Side-chain swaps in an antibody against ThiS

The target is the thiamine biosynthesis protein ThiS: MTITCNGEAVSTTACSLADLLTARLGEPAPPGVAVAVNGEVLPRSVWAAPLLLEGDVVEIVTAVQGG

The starting antibody Fv, numbered sequentially along each chain, is: VH: EVQLVESGGGLVKPGGSLRLSCAASGYDIDEYVLHWVRQAPGKGLEWIGYIYRLRGLIHYNEKFKTRFTISVDKAKNSAYLQMNSLRAEDTAVYYCTRDNFELTSLDYWGQGTLVTVSS VL: DIQMTQSPSSLSASVGDRVTITCRASEDVFNYLAWYQQKPGKVPKLLIYDASNLQTGVPSRFSGTGSGTDYTLTISSLQPEDVATYFCQQNLFDDHTFGQGTKLEIK

This is the structural model for those sequences.
């Protein structure tokens, strides 16, 4: 399927946020990460659910410390 | 103050059905994931499933997904567990509990409601 | 499906003892691990979230440690009111599995 992730089109086989995060960040629920789908921030407890659909807009926000 | 109150438990014969209710107060039930968990007498905790109504997500432990249905009535700020084809092993105290949005843990529990399935 | 195995299944200890309960996951749960206390006749109560963080109102004698597949709940100095069954739960995977429980008794 094709989704938008942080403003870029992404072709992925991931069905869940956990799968997407594993592919992009190396683990299914990295600390310091928040995820929104279609403008809604989703609680971590649902990240393993097969919630991703064709055309979803995903925003992944990571904590960044200066320095 | 956040509160969850279960009701609807009772005695039912094998093969019967029962609907449990969970009335939430002190928060909007749509905004948090709500779980059902059960505990057979003298036994451990068993996760049944959750609903996150704001996103339309419902997910079940595979053991229950053909017989149990979770729903929410937003107007009543309440969740329900519809249990069908009940068996003796379904005898348990049933809890509704709230998943902490940012902490992925069950921070508020109702008092539980007893379901007894017996001939 | 994730299996959560607690050890021991039961234990007795004296007031003042250091008590350790372990929880092993069949796969890495990445610290998405909670501990609950259930006193006799009461409902479960959250103690520890995210493996090591103490829930508000929980006494500081309780602590959680661990990572990967191996997690530990510690009571640094056992008190009489700590008689309970303790459960771990993983909250990373969509089956939200509980451990089978550890029954703690005094003496």
């Amino acid at each position: 399927m094709t989704i938008t992730c942080n403003g870029e089109a992404v072709s992925t086989t991931a069905c869940s946020l956990a799968d997407l995060l594993t592919a992009r960040l190396g683990e299914p629920a990295p600390p310091g990460v928040a995820v929104a789908v279609n403008g809604e921030v989703l609680p971590r407890s649902v990240w393993a659910a097969p919630l991703l659909l064709e055309g979803d807009v995903v925003e992944i926000v990571t904590a960044v410390q200066g320095g | 103050e956040v509160q969850l109150v279960e009701s609807g438990g009772g005695l039912v014969k094998p093969g019967g059905s029962l609907r449990l209710s969970c009335a939430a107060s002190g928060y909007d039930i749509d905004e948090y994931v709500l779980h059902w968990v059960r505990q057979a007498p003298g036994k451990g905790l068993e996760w049944i499933g959750y609903i996150y109504r704001l996103r339309g997500l419902i997910h079940y432990n595979e053991k229950f997904k053909t017989r149990f249905t979770i729903s929410v009535d937003k107007a009543k700020n309440s969740a329900y567990l519809q249990m069908n084809s009940l068996r003796a092993e379904d005898t348990a105290v049933y809890y509704c509990t709230r998943d902490n949005f940012e902490l992925t843990s069950l921070d508020y529990w109702g008092q539980g409601t007893l379901v007894t399935v017996s001939s | 499906d994730i299996q959560m195995t607690q050890s021991p299944s039961s234990l007795s200890a004296s007031v003042g003892d250091r008590v350790t309960i372990t929880c092993r996951a069949s796969e890495d749960v990445f610290n998405y691990l909670a501990w609950y206390q259930q006193k006799p006749g009461k409902v479960p109560k959250l103690l520890i979230y995210d493996a090591s963080n103490l829930q508000t109102g929980v006494p500081s004698r309780f602590s959680g440690t661990g990572s990967g597949t191996d997690y530990t709940l510690t009571i640094s100095s056992l008190q009489p009111e700590d008689v309970a069954t303790y459960f771990c739960q993983q909250n990373l995977f969509d089956d939200h599995t509980f451990g089978q429980g550890t029954k703690l008794e005094i003496k």

All structures and binding effects here are model predictions, so experiments might show something different.

The first mutant, light F30L/F93W, is predicted to be neutral, and the starting design remains the baseline. In CDR-L1, light F30 rests against target E27 and P28, while light F93 in CDR-L3 only grazes target A48. The mutant cannot be placed reliably, so its contacts offer no explanation.

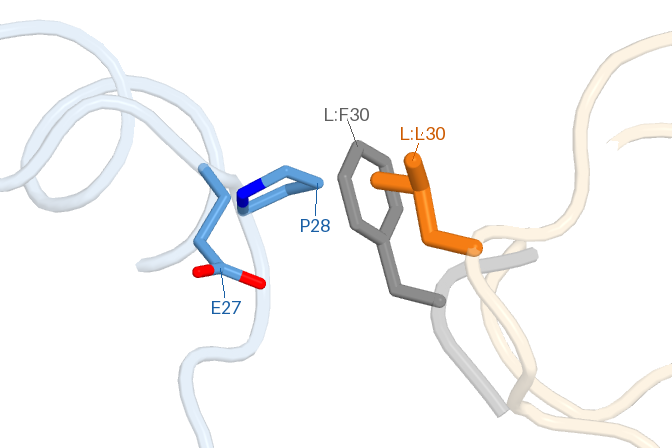
Light F30L beside target E27 and P28, with the old side chain gray, the new one orange and target residues blue. Throughout, dashed lines are the polar contacts of just the one model drawn; the text follows the consensus of the predictions, so the two can differ.

Heavy Y50R/R55S with light F30L is expected to hurt. In CDR-H2, heavy Y50 covers target V46, and heavy R55 lies against target L42 while pairing with target D56. The new pose is uncertain, but placing a charge beside valine and removing a salt bridge are both plausible costs.

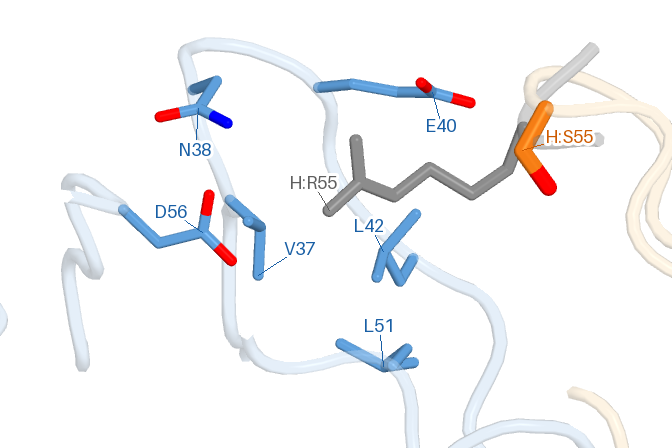
Heavy R55S, overlaid on the baseline pose, near target E40, L42 and D56.

With heavy Y50V and light Y32I/L92F, computed binding goes down. Light Y32 packs against target A29 and R44, hydrogen-bonding to R44 and the A29 backbone, and light L92 touches target P28. No dependable pose emerges, though isoleucine cannot supply tyrosine's side-chain bonds, and valine may fall short of target V46.

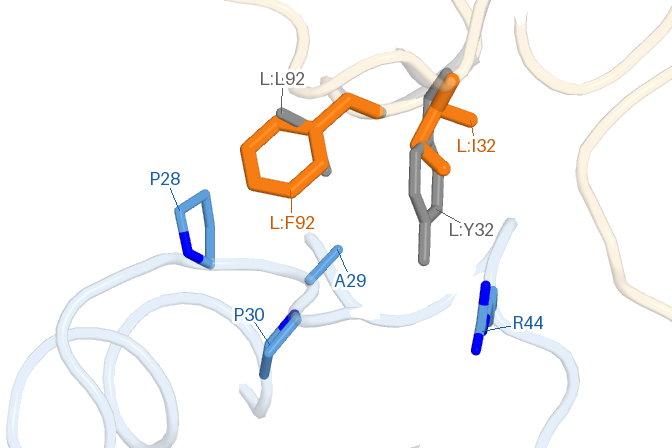
Light L92F and Y32I, overlaid on the baseline pose, with target P28, A29 and R44.

Light F30I/Y32F/D94R is predicted to be deleterious. It removes the ring beside target P28, strips the hydroxyl from light Y32, and reverses a charge at the fringe of target S45, A48 and A49. The hydroxyl may matter, but the unresolved pose leaves all three swaps suspect.

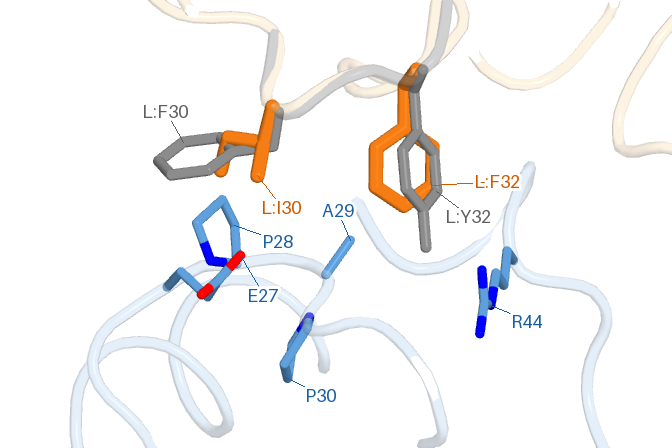
Light Y32F and F30I, overlaid on the baseline pose, near target E27, P28, A29 and R44.

Heavy Y50H/F101W leaves computed binding about level and is not kept. In CDR-H3, tryptophan covers target V41, L42 and P43 just as phenylalanine does, so its extra bulk finds no new partner. Heavy H50 gives up target V46 and only brushes target S45, against which light H96 stops packing.

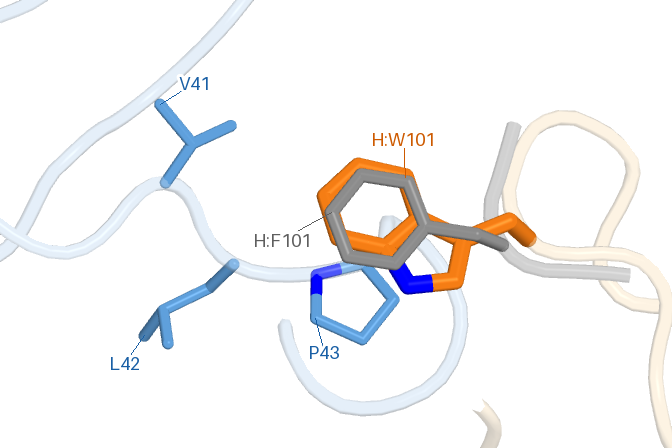
Heavy F101W against target V41, L42 and P43.

Heavy L54K/F101H with light F30Y is predicted to be beneficial and becomes the baseline. Lysine keeps leucine's contact with target E40 and adds a salt bridge, a likely source of the gain, although the swaps are not separated. Light Y30 still meets target E27 and P28. Heavy H101 retains only target P43, suggesting that broad coverage there is dispensable.

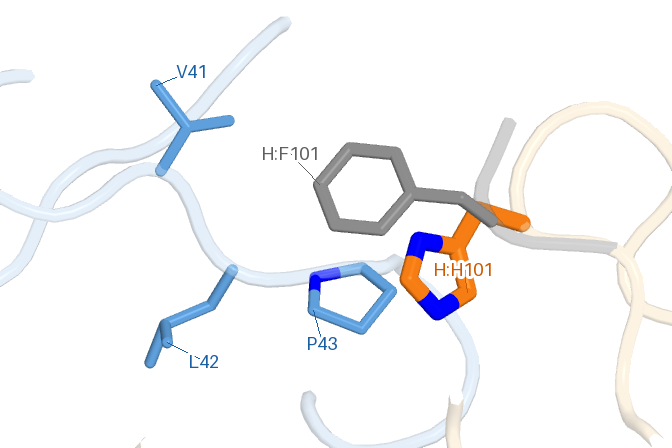
Heavy F101H beside target V41, L42 and P43.

Heavy Y52Q with light Y32Q is expected to hurt. Heavy Q52 trades the ring's packing on target P43 and V46 for a hydrogen bond to target E40. Light Q32 still engages target A29 and R44 but loses the A29 backbone bond. New hydrogen bonds from heavy R55 and light H96 apparently cannot make up for the two tyrosines.

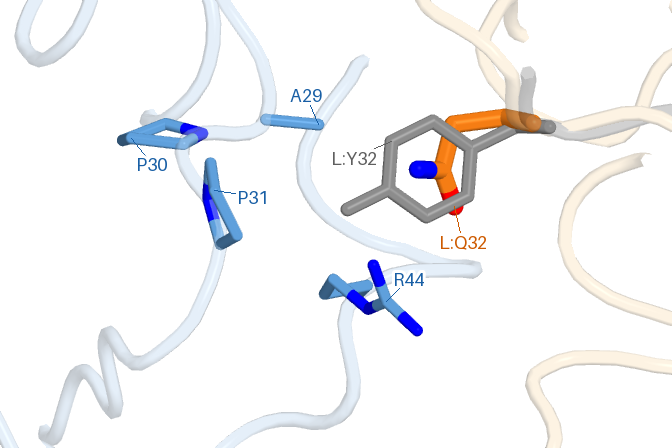
Light Y32Q among target A29, P30, P31 and R44.

Computed binding goes up with heavy I58T/D99E, and both swaps carry forward. Heavy 58 has no lasting target contact in either form, while the longer acid at heavy 99 preserves the hydrogen bond to target S45. Heavy Y50 gains a bond to the S45 backbone, and the light L92 backbone gains one to target R44. A small repositioning may explain the gain, which comes despite losses that include the heavy K54 salt bridge.

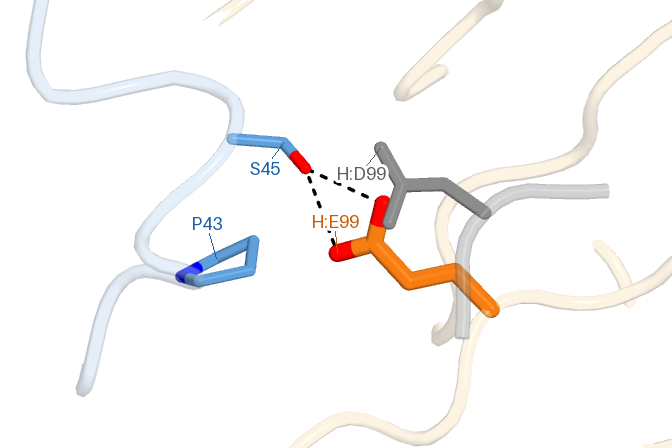
Heavy D99E near target P43 and S45.

Heavy R55I/T104N with light F93Y is expected to help, giving a new baseline. Heavy I55 gives up arginine's bond to the target V37 backbone and its salt bridge, now with target E40, but still packs against E40 and L42. Heavy K54 pairs with E40 again, so one positive charge there may suffice. Heavy N104 contacts target R44 without threonine's hydrogen bond, and light Y93 retreats from target A18, P28 and A29 to graze A48. Heavy L57 and H59 pick up target L51 and A49, respectively. These mixed changes single out no cause.

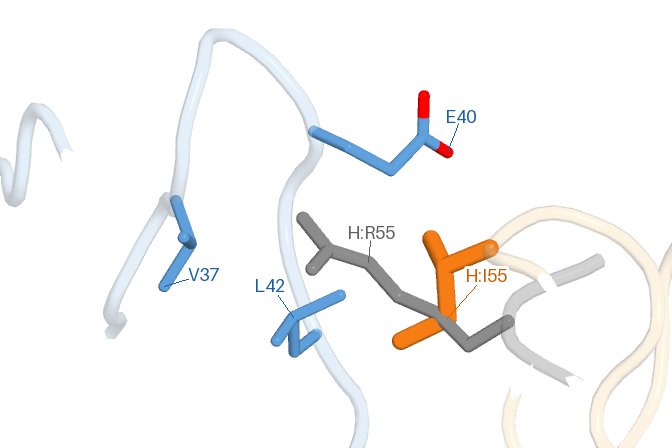
Heavy R55I with target V37, E40 and L42.

Light Q55H/D94L is predicted to be neutral, so the baseline stands. Light 55, in CDR-L2, makes no sustained contact before or after. Leucine extends the contact at light 94 from target A48 to A49, but heavy H59 lets go of A49, so the extra nonpolar surface may merely redistribute packing.

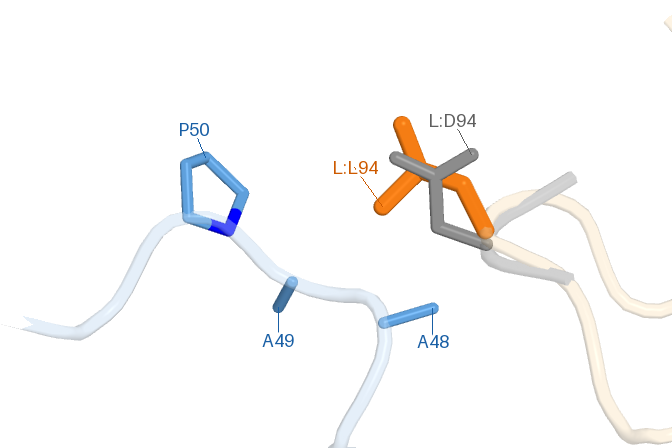
Light D94L beside target A48, A49 and P50.

Computed binding goes down sharply with heavy K54Y and light L92I/H96T. Tyrosine replaces the salt bridge to target E40 with a hydrogen bond, light I92 shifts from target P28 to A29, and light T96 loses touch with target S45. Losing the charge pair and the histidine's reach plausibly outweighs new backbone bonds involving target R44 and P28.

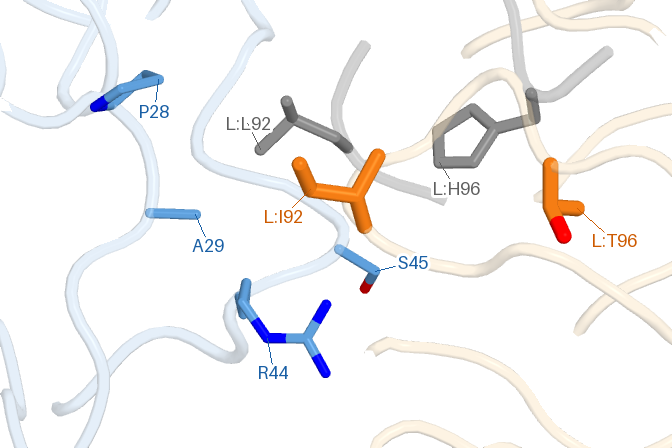
Light L92I and H96T with target P28, A29, R44 and S45.

Heavy L57W with light Y32L/D94F is expected to hurt badly. Tryptophan leaves target V46 and L51 for A48, A49 and P50, perhaps because it is too large for leucine's place. Light L32 loses target A29 and scarcely reaches R44, while light F94 touches only target A48, as aspartate does.

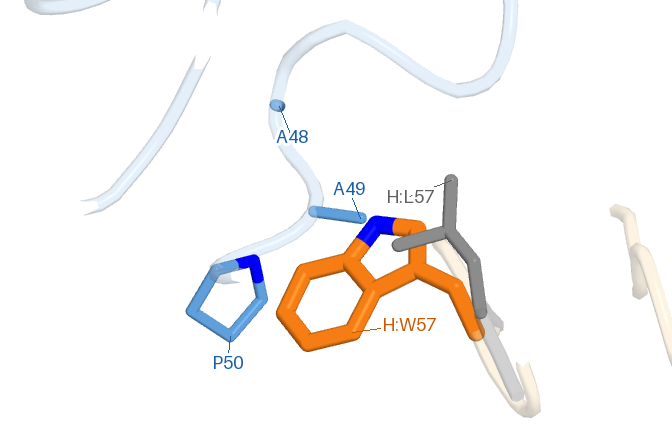
Heavy L57W near target A48, A49 and P50, with the old binder overlaid on the new pose.

Heavy V33D/K54F/L57S is predicted to be strongly deleterious. It puts an acid in CDR-H1 at the edge of target P43, S45 and V46, removes the charge facing target E40, and sets a small polar residue opposite target V46 and L51. Each could be costly, but there is no trustworthy pose to check.

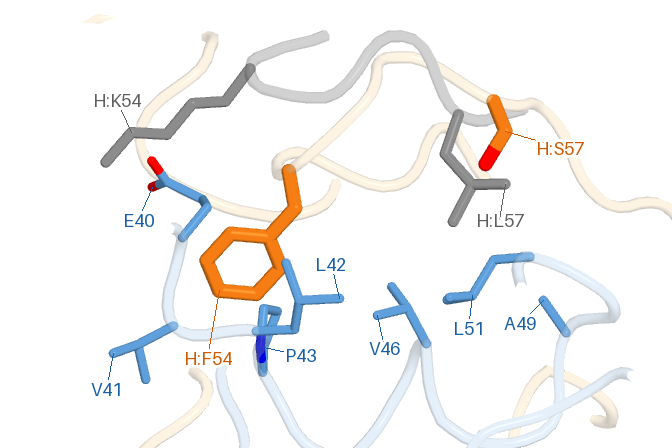
Heavy K54F and L57S, overlaid on the baseline pose, near target E40, V46 and L51.

For heavy I29D/K54E/N104I, computed binding goes down steeply. Heavy E54 brings a negative charge close to target E40, turning attraction into likely repulsion. Heavy I104 adds target S45 to its R44 contact and heavy Y52 gains contacts, without rescuing the mutant. Heavy 29 stays off the target, though an acid there might disturb its own loop.

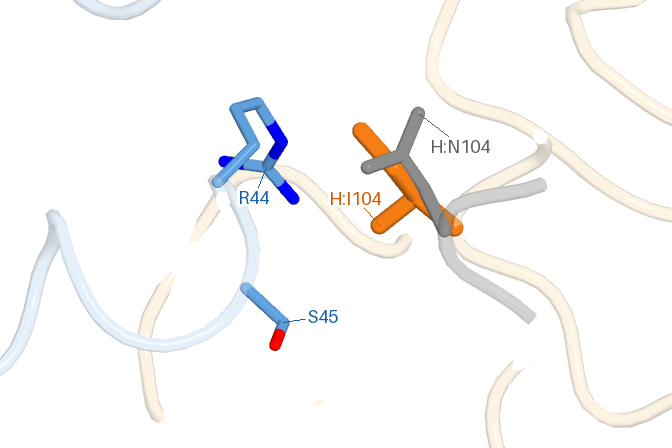
Heavy N104I against target R44 and S45.

Heavy Y50L with light L92I/D94Y is also expected to hurt greatly. Heavy L50 only skims target S45 and V46, whereas light I92 adds target A29 to P28 and light Y94 stays on target A48. Weaker V46 packing is the visible loss, but heavy H50 loses that contact in a neutral mutant, so it is probably not the whole explanation.

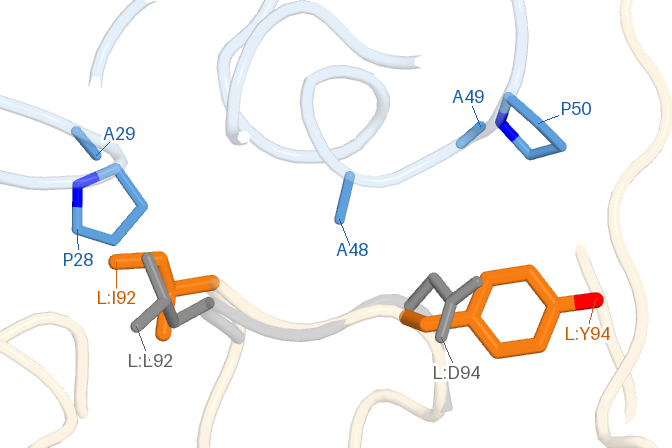
Light L92I and D94Y with target P28, A29, A48 and A49.

Heavy Y52Q/H59I with light Y32M is predicted to be highly deleterious. Heavy Q52 nearly loses target P43, while heavy I59 keeps target A49. Methionine preserves packing on target A29 and R44 but not the A29 backbone bond, again suggesting that these tyrosines offer more than bulk.

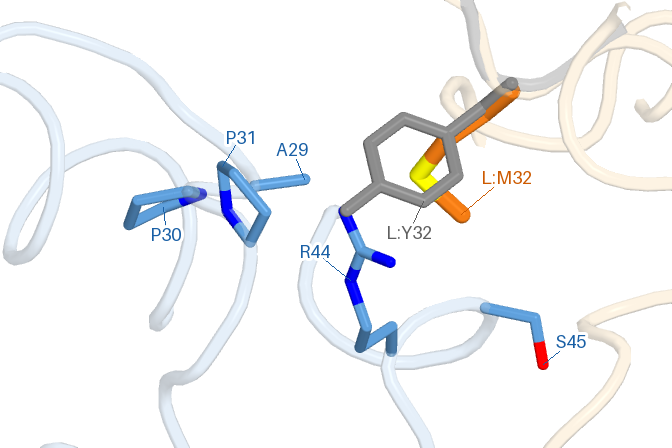
Light Y32M near target A29, P30, R44 and S45.

Heavy Y50P/N104S with light Y93K sends computed binding far down. The swaps remove the ring on target V46, shorten the side chain against target R44 and add a charge near target A48. Proline may also distort the heavy-chain backbone, though the pose is too uncertain to tell.

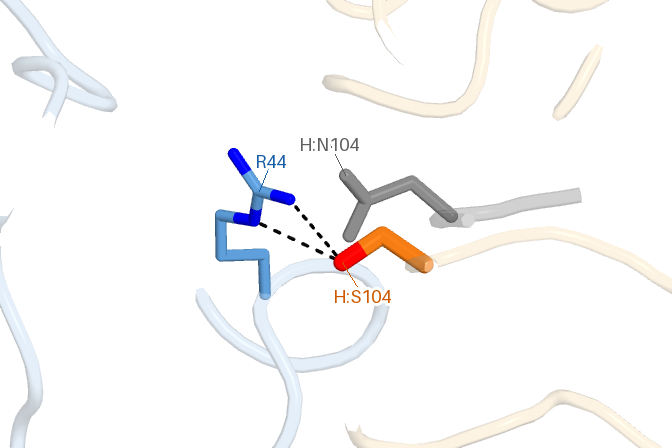
Heavy N104S, overlaid on the baseline pose, beside target R44.

The best design carries heavy L54K/R55I/I58T/D99E/F101H/T104N and light F30Y/F93Y. It has a confidently modelled interface and is predicted to bind far better than the start: VH: EVQLVESGGGLVKPGGSLRLSCAASGYDIDEYVLHWVRQAPGKGLEWIGYIYRKIGLTHYNEKFKTRFTISVDKAKNSAYLQMNSLRAEDTAVYYCTRENHELNSLDYWGQGTLVTVSS VL: DIQMTQSPSSLSASVGDRVTITCRASEDVYNYLAWYQQKPGKVPKLLIYDASNLQTGVPSRFSGTGSGTDYTLTISSLQPEDVATYFCQQNLYDDHTFGQGTKLEIK

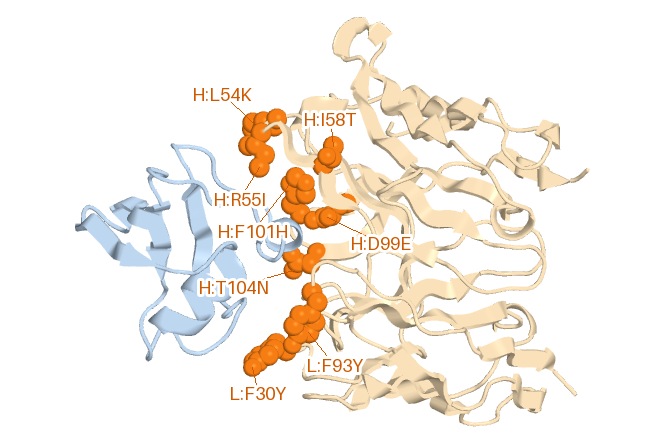
The final complex, with the target pale blue, the binder pale orange and side chains that differ from the start as orange spheres.

Since every mutant combines swaps, the preferences at single positions are inferences. Around target E40, the predictions favor a positive side chain at heavy 54, with isoleucine at heavy 55 also covering target L42. Over target P43, V46 and L51 they favor tyrosines at heavy 50 and 52, a compact ring at heavy 101 and leucine at heavy 57. Target R44 and S45 suit polar partners: heavy E99 and N104, and light H96. Along target E27 to A29, the favored set is light Y30, L92 and especially Y32, which bonds to the A29 backbone while packing against R44.

The predictions argue against an acid or an aromatic ring at heavy 54, a much larger or smaller residue at heavy 57, and replacing light Y32 or heavy Y52. At heavy 50, only histidine appears tolerated among the replacements tried. Extra bulk at light 94, beside target A48, shows no computed benefit.